Interface edits in an antibody Fv directed at a Bacillota glutathione S-transferase domain-containing protein

The site on this target, a glutathione S-transferase domain-containing protein from Bacillota, posed a problem of mixed chemistry. Basic and acidic side chains lay among small nonpolar surfaces on helices and loops, and an antibody Fv had to accommodate all of them in one pose. Nothing was tested at the bench, and all structures and binding outcomes were computational predictions.

Target sequence (possibly one domain of the protein): MTKLELFYKDVCPYCQKVFRFIDKYNLRDKITFTNISSNPADKDRLIEVGGSVQVPCLFIDDKPMYESSDIIEYLKNNLVK

Starting Fv: VH: QVQLVQSGAEVKKPGSSVKVSCKASGYDFLLFFIHWVRQAPGQGLEWMGWIDPENGSTQYNEKFKGRVTITADKSTSTAYMELSSLRSEDTAVYYCARLYRNRFYWGQGTTVTVSS VL: DIQMTQSPSSLSASVGDRVTITCKASQNIYNFLAWYQQKPGKAPKSLISSASTLTSGVPSRFSGSGSGTDFTLTISSLQPEDFATYFCQQTYSGAITFGQGTKVEIK

Here is the predicted structure of the unmutated complex.
């Protein structure tokens, strides 16, 4: 089963764009949400494993995907059939 | 081919308004913000604001708040920037751009000249 | 707002010279910095994104370095076509800001 973890922060318009897509297609149960604003350890993990502090970032089986547009296309093609 | 194609040059009188269009093609218009930037003759680049075409949300540079309105038309994949109460110092080239992978992809620019 | 300060504001150099332009951010922007070249009457052309990633089709004499607050654009051997204005852009904040620009003139 593909493991999906979405990193985000407070006050993030690009993150909200991904959230709206997730809500539109009822994908919440398939994705873990990790707020880097509230936990420094999660921010550190995003940087160390992902390679960038940029959010939104979707970890797909621990591999980073940045850019809200790419993330939305991935979710559309793989979870919304 | 990803493209942002802007409307043609405009000559306006002080106190009037201008509306510049930016037609997007070659990508999913709803997935990307559109930014607007201007450049007065011989001057640097000045960010005006952005719009999310998907839901119409915007952020404006405080300098232009109250005079600038950015809109988008999903059916034509076109963004618009309207600047009201024009002054001579609004004479500039106006650019639209989309942000992807930490840089702008620019439209060709639209010259707006404000003169009596 | 994140202030971007470029230096110098202008410079004159000869063909073949190494040219260095610096950009300083008022706060940590990590590597979220882009460099553009602009010739009179033209839209800006992307040279570098993410501080050091060369845009496709840009000559290898252009390079970018730095992170955090201090960034550098280098032209290793200036060519006649490099006469232009160069500017940096931070992309860390949604409220985009630009450096003031550096005009490079060929002697």
């Amino acid at each position: 089963m593909t493991k999906l973890e979405l990193f985000y922060k407070d006050v993030c318009p690009y993150c909200q764009k991904v959230f709206r897509f997730i809500d539109k297609y009822n994908l919440r149960d398939k994705i873990t949400f990790t707020n880097i604003s509230s936990n420094p350890a999660d921010k550190d993990r995003l940087i160390e494993v992902g390679g960038s502090v940029q959010v939104p970032c979707l970890f797909i089986d621990d591999k980073p995907m940045y850019e809200s547009s790419d993330i939305i296309e991935y979710l559309k093609n793989n979870l919304v059939k | 081919q990803v493209q942002l194609v802007q409307s043609g040059a405009e000559v306006k009188k002080p106190g009037s308004s201008v509306k510049v269009s930016c037609k997007a093609s070659g990508y999913d218009f709803l997935l990307f913000f559109i930014h607007w930037v201007r450049q007065a003759p011989g001057q640097g680049l000045e960010w005006m604001g952005w719009i999310d075409p998907e839901n119409g949300s915007t952020q404006y540079n405080e300098k232009f708040k109250g005079r600038v309105t950015i809109t988008a038309d999903k059916s034509t994949s076109t963004a618009y920037m309207e600047l009201s109460s024009l002054r001579s110092e609004d004479t500039a080239v106006y650019y639209c751009a989309r942000l992807y992978r930490n840089r702008f992809y620019w439209g060709q620019g639209t010259t707006v000249t404000v003169s009596s | 707002d994140i202030q971007m300060t470029q230096s110098p504001s202008s410079l004159s150099a000869s063909v073949g010279d190494r040219v260095t332009i610096t950009c300083k951010a008022s706060q940590n922007i990590y590597n979220f910095l882009a460099w553009y070249q602009q010739k009179p009457g033209k839209a800006p052309k992307s040279l570098i994104s993410s501080a050091s990633t060369l845009t496709s089709g840009v000559p290898s004499r252009f390079s970018g370095s730095g992170s955090g607050t201090d960034f550098t654009l280098t032209i290793s051997s200036l060519q006649p076509e490099d006469f232009a204005t160069y500017f940096c852009q931070q992309t860390y904040s949604g409220a985009i800001t630009f450096g003031q620009g550096t005009k490079v003139e060929i002697k």

Binder residues carry the prefix H: (heavy chain) or L: (light chain), and target residues carry none. Numbering is sequential along each chain and follows no antibody scheme. Each variant was made from and compared with the parent, the best design up to that point.

(1) H:L99I with H:Y100N, both in CDR-H3, was predicted to bind far more weakly. In the parent, H:Leu99 grazed Tyr14, while H:Tyr100 lay against Glu67 and Asp70 and hydrogen-bonded to Asp70. The variant could not be placed reliably on the target. Asparagine probably lacked tyrosine's reach and flat surface, although the branched isoleucine might also have disturbed the loop.

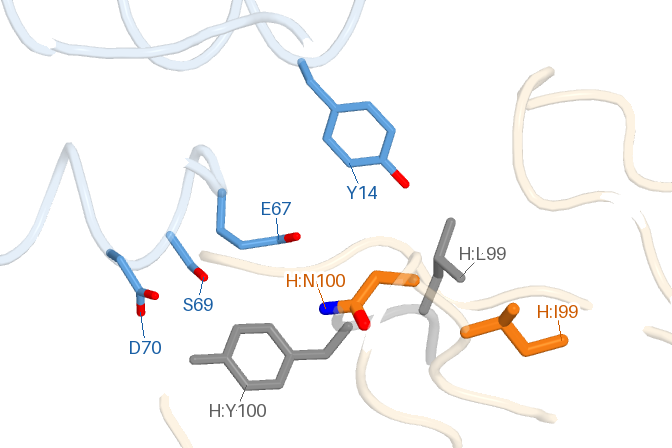
H:L99I and H:Y100N are overlaid on the parent's pose near Tyr14, Glu67 and Asp70, with old side chains gray, new ones orange and target residues blue. Throughout, dashed lines are the polar contacts of just the one model drawn; the text counts only contacts that most of the models share.

(2) H:F33V, in CDR-H1, also gave much weaker predicted binding. The ring of H:Phe33 had rested on the helical residues Pro13 and Tyr14, and with valine no dependable pose emerged. Proline and tyrosine both pair well with aromatic rings, and valine was presumably too small to cover them.

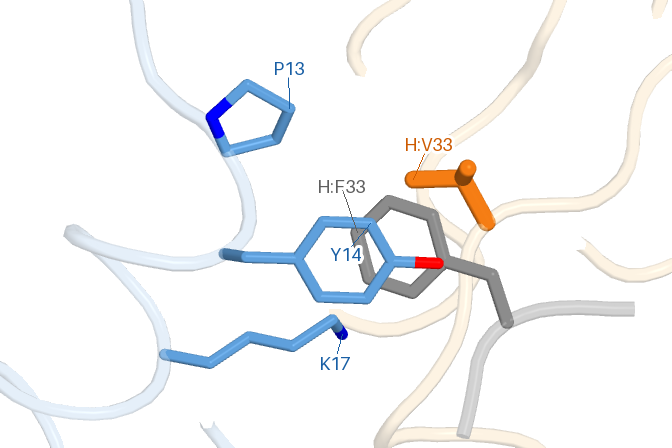
H:F33V is shown with Pro13, Tyr14 and Lys17.

(3) The variant carrying H:N55V and H:R101K was predicted to bind more tightly and became the parent. In CDR-H2, H:Val55 packed against Arg20, which the asparagine had only brushed, plausibly using the hydrocarbon part of the arginine. In CDR-H3, H:Lys101 gave up the salt bridge from H:Arg101 to Asp70, but stayed against Glu67 and added a backbone hydrogen bond to it. H:Phe33 also gained contact with Lys17. The separate contributions of the edits were unresolved.

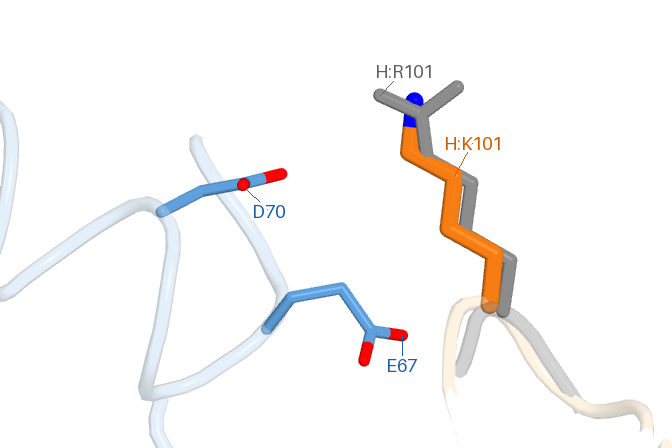
H:R101K is shown beside Glu67 and Asp70.

(4) With H:L99M and H:Y100S, the Fv was predicted to bind much more weakly, and its pose was uncertain. Serine kept a hydroxyl but was probably too short to reproduce the contacts of H:Tyr100 with Glu67 and Asp70. As in variant 1, the simultaneous change at H:Leu99, next to Tyr14, prevented attribution.

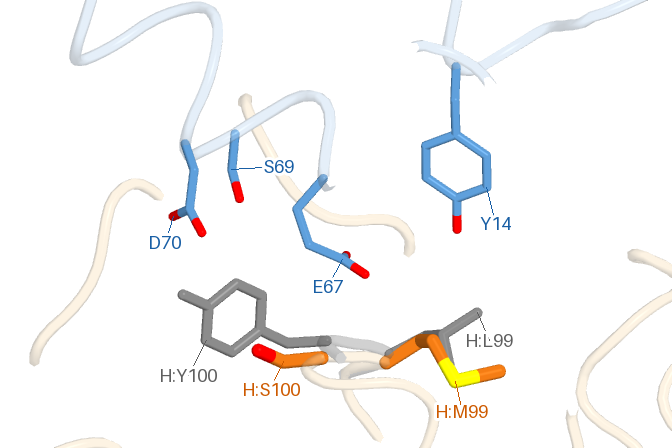
H:L99M and H:Y100S are superposed on the parent's pose near Tyr14, Glu67 and Asp70.

(5) Combining H:L99I with L:Y30L, in CDR-L1, led to far weaker predicted binding. H:Ile99 packed on Tyr14 more fully than leucine had, and L:Leu30 retained the tyrosine's contact with the loop residue Val53. H:Asp52 lost its packing against Lys17, but these modest changes did not account for so large a decline.

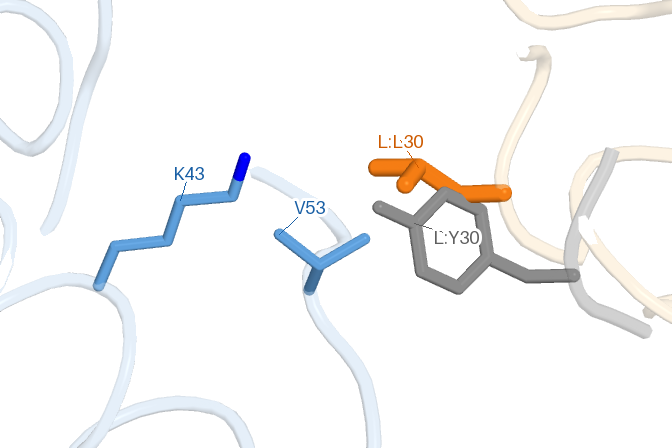
L:Y30L is shown with Lys43 and Val53.

(6) L:Y30W with L:F32T, both in CDR-L1, left predicted binding about the same, and the parent was retained. The larger L:Trp30 extended from Val53 to Lys43 and Ile47. L:Thr32 still touched Gln54 but lost the phenylalanine's contact with Val53. The gain and loss may have offset each other.

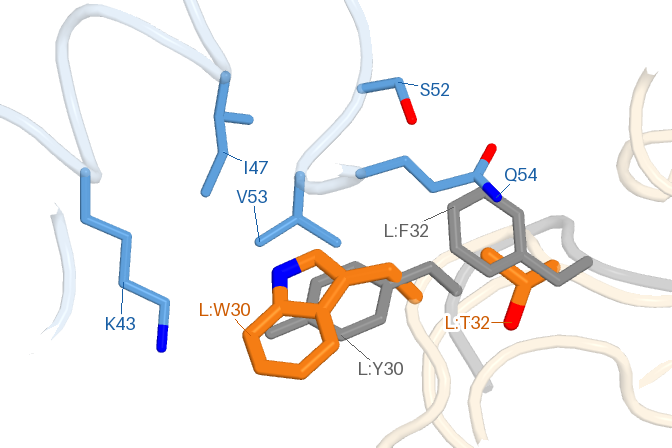
L:Y30W and L:F32T are shown among Lys43, Ile47, Val53 and Gln54.

(7) H:L31E with H:D52W was predicted to bind far more weakly. In CDR-H1, H:Leu31 had lain against Ser69, Ile72 and Glu73, and in CDR-H2, H:Asp52 had formed salt bridges with Lys17 and Arg20. No trustworthy pose was found for the variant. Either edit could have been responsible, since one introduced an acid near Glu73 and the other replaced a paired charge with a bulky ring.

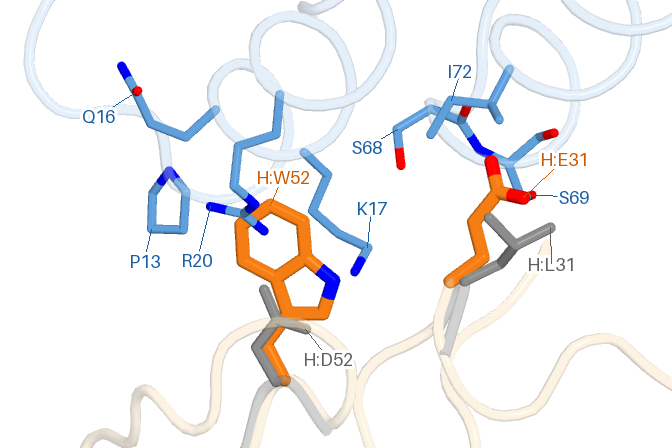
H:L31E and H:D52W are overlaid on the parent's pose near Lys17, Arg20, Ser69 and Ile72.

(8) H:L31Y alone sufficed for much weaker predicted binding. Tyrosine kept the contact with Ile72 but lost those with Ser69 and Glu73. This suggested that the helical surface suited a compact aliphatic side chain better than a long, rigid ring.

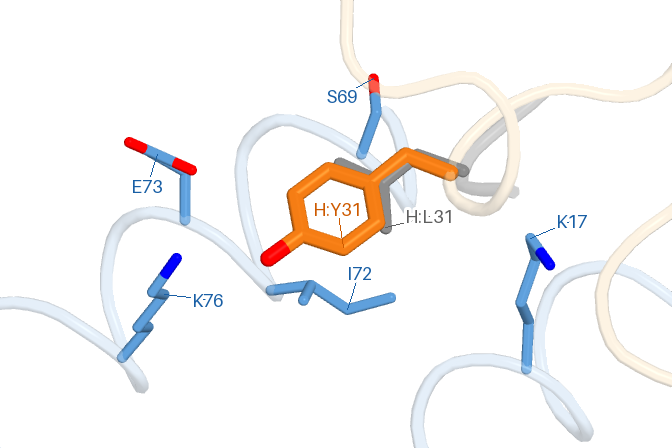
H:L31Y is shown with Ser69, Ile72 and Glu73.

(9) Tighter binding was predicted for L:F32L, which was carried forward. Phenylalanine had packed on Val53 and Gln54, whereas leucine only skimmed these residues and Ser52. Elsewhere, L:Tyr30 gained contact with Ile47, and L:Tyr92 of CDR-L3 with Val53. The smaller side chain may have allowed its neighbours to settle closer to the target.

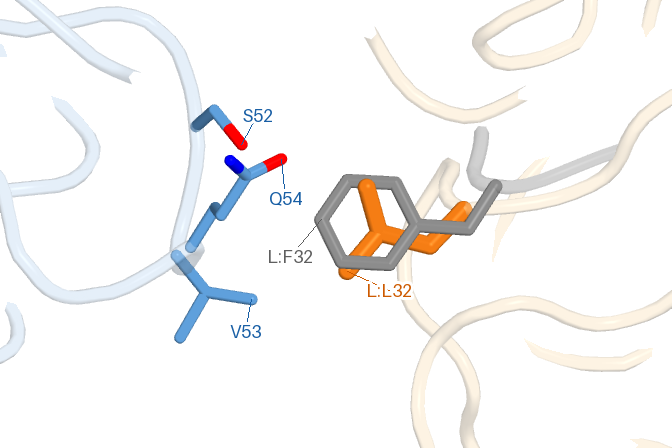
L:F32L is shown beside Ser52, Val53 and Gln54.

(10) H:F32Y, in CDR-H1, made little difference to predicted binding and was not adopted. Tyrosine preserved the packing on Ser69 and added a hydrogen bond to it. That bond may have done no more than replace interactions with water.

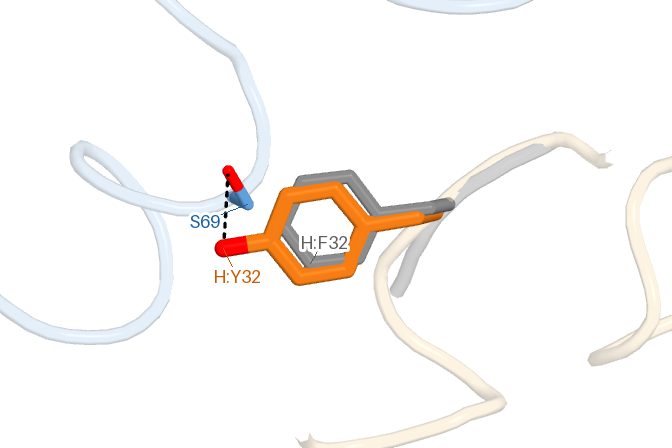
H:F32Y is shown next to Ser69.

(11) The pair H:F32I and H:Y100F was predicted to bind more weakly. H:Ile32 still contacted Ser69, and H:Phe100 still lay against Glu67 and Asp70, but the hydrogen bond to Asp70 was gone. Loss of the hydroxyl beside a carboxylate was a plausible cause, though removal of the ring at H:32 could also have contributed.

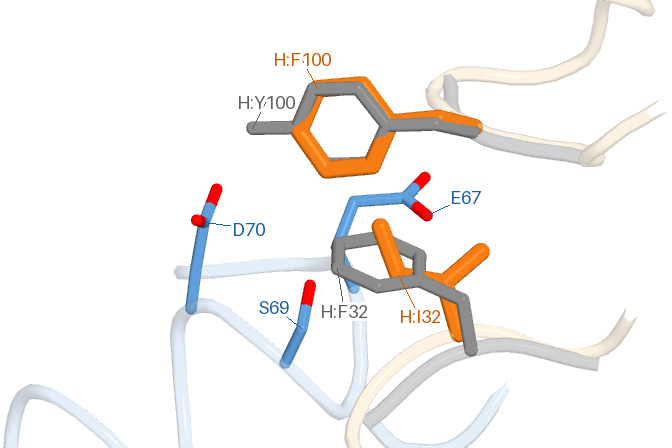
H:F32I and H:Y100F are shown with Glu67, Ser69 and Asp70.

(12) For H:D52Q, predicted binding was far weaker. Aspartate had packed on Lys17 and paired with both Lys17 and Arg20, while the glutamine variant had no well-defined pose. Because glutamine is polar but neutral and longer, this single edit pointed to a need for the negative charge, the short side chain or both.

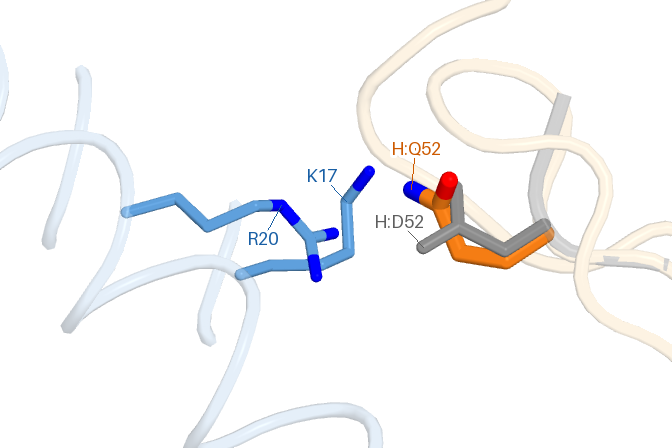
H:D52Q is superposed on the parent's pose near Lys17 and Arg20.

(13) H:L31K together with L:L32W was predicted to bind much more weakly. H:Leu31 had rested on Ser69 and Ile72, and L:Leu32 had lightly touched Ser52, Val53 and Gln54. The variant's placement was uncertain. Lysine may have suited the nonpolar Ile72 poorly, and tryptophan may have crowded the loop, but the effects could not be separated.

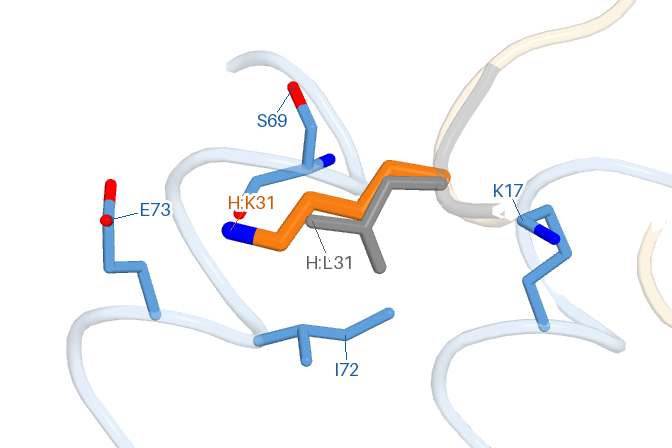
H:L31K is overlaid on the parent's pose near Ser69, Ile72 and Glu73.

(14) Far weaker predicted binding followed from H:F33I with H:D52P, again without a reliable pose. The edits removed the ring that covered Pro13, Tyr14 and Lys17 and the acid that paired with Lys17 and Arg20. Proline might also have strained CDR-H2. The result agreed with the single edits in variants 2 and 12.

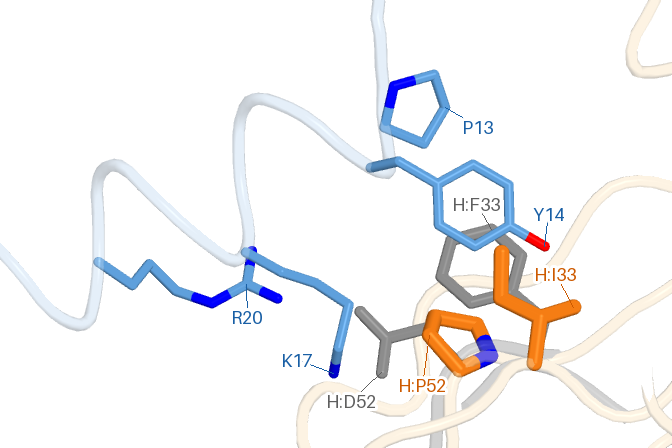
H:F33I and H:D52P are superposed on the parent's pose near Pro13, Tyr14, Lys17 and Arg20.

(15) L:N31K with L:G94I was predicted to bind more tightly, and both edits were kept. In CDR-L1, L:Asn31 had grazed Gly51 and Ser52, whereas lysine made no lasting contact. In CDR-L3, isoleucine replaced a glycine that had no stable contact, and it packed on Pro13 and Tyr14. This added nonpolar contact was the likelier source of the gain, although neither edit was examined alone. The gain came despite H:Asp28 now lying near the like-charged Glu73.

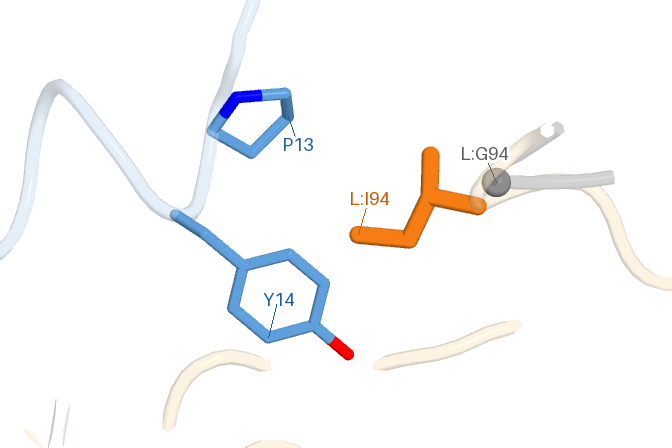
L:G94I is shown with Pro13 and Tyr14.

Variant 15 was the best design overall, carrying H:N55V, H:R101K, L:N31K, L:F32L and L:G94I. It was predicted to bind far more tightly than the starting Fv, and its interface was modelled with confidence.

Final Fv: VH: QVQLVQSGAEVKKPGSSVKVSCKASGYDFLLFFIHWVRQAPGQGLEWMGWIDPEVGSTQYNEKFKGRVTITADKSTSTAYMELSSLRSEDTAVYYCARLYKNRFYWGQGTTVTVSS VL: DIQMTQSPSSLSASVGDRVTITCKASQNIYKLLAWYQQKPGKAPKSLISSASTLTSGVPSRFSGSGSGTDFTLTISSLQPEDFATYFCQQTYSIAITFGQGTKVEIK

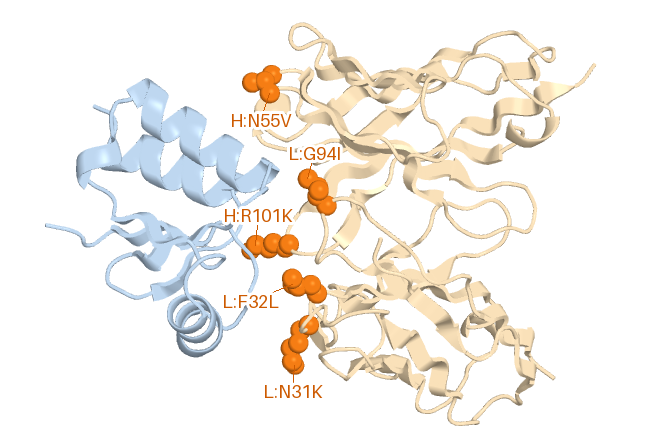
The final complex is shown with the target pale blue, the binder pale orange and the side chains that differ from the start as orange spheres.

The predictions favored nonpolar cover over Pro13 and Tyr14, with an aromatic ring at H:33 supported by H:Trp50, H:Leu99 and L:Ile94. For Lys17 and Arg20 they favored a short acid at H:52, accompanied by H:Glu54 and H:Val55. The surface around Ser69 and Ile72 was best served by leucine at H:31, with phenylalanine or tyrosine at H:32. Tyrosine at H:100 appeared to suit Glu67 and Asp70, although it was never edited alone, and a salt bridge from H:101 was dispensable. Around Val53 and Gln54, the preferred arrangement was leucine at L:32 flanked by L:Tyr30 and L:Tyr92, with L:Tyr30 also hydrogen-bonding to Lys43 in the final model.

The clearest changes to avoid were loss of the ring at H:33, loss of the aspartate at H:52 and a bulky ring at H:31. Charges at H:31 and replacements of H:Leu99 or H:Tyr100 were also disfavored, though only in paired edits. An added hydrogen bond or a wider contact did not by itself ensure tighter predicted binding.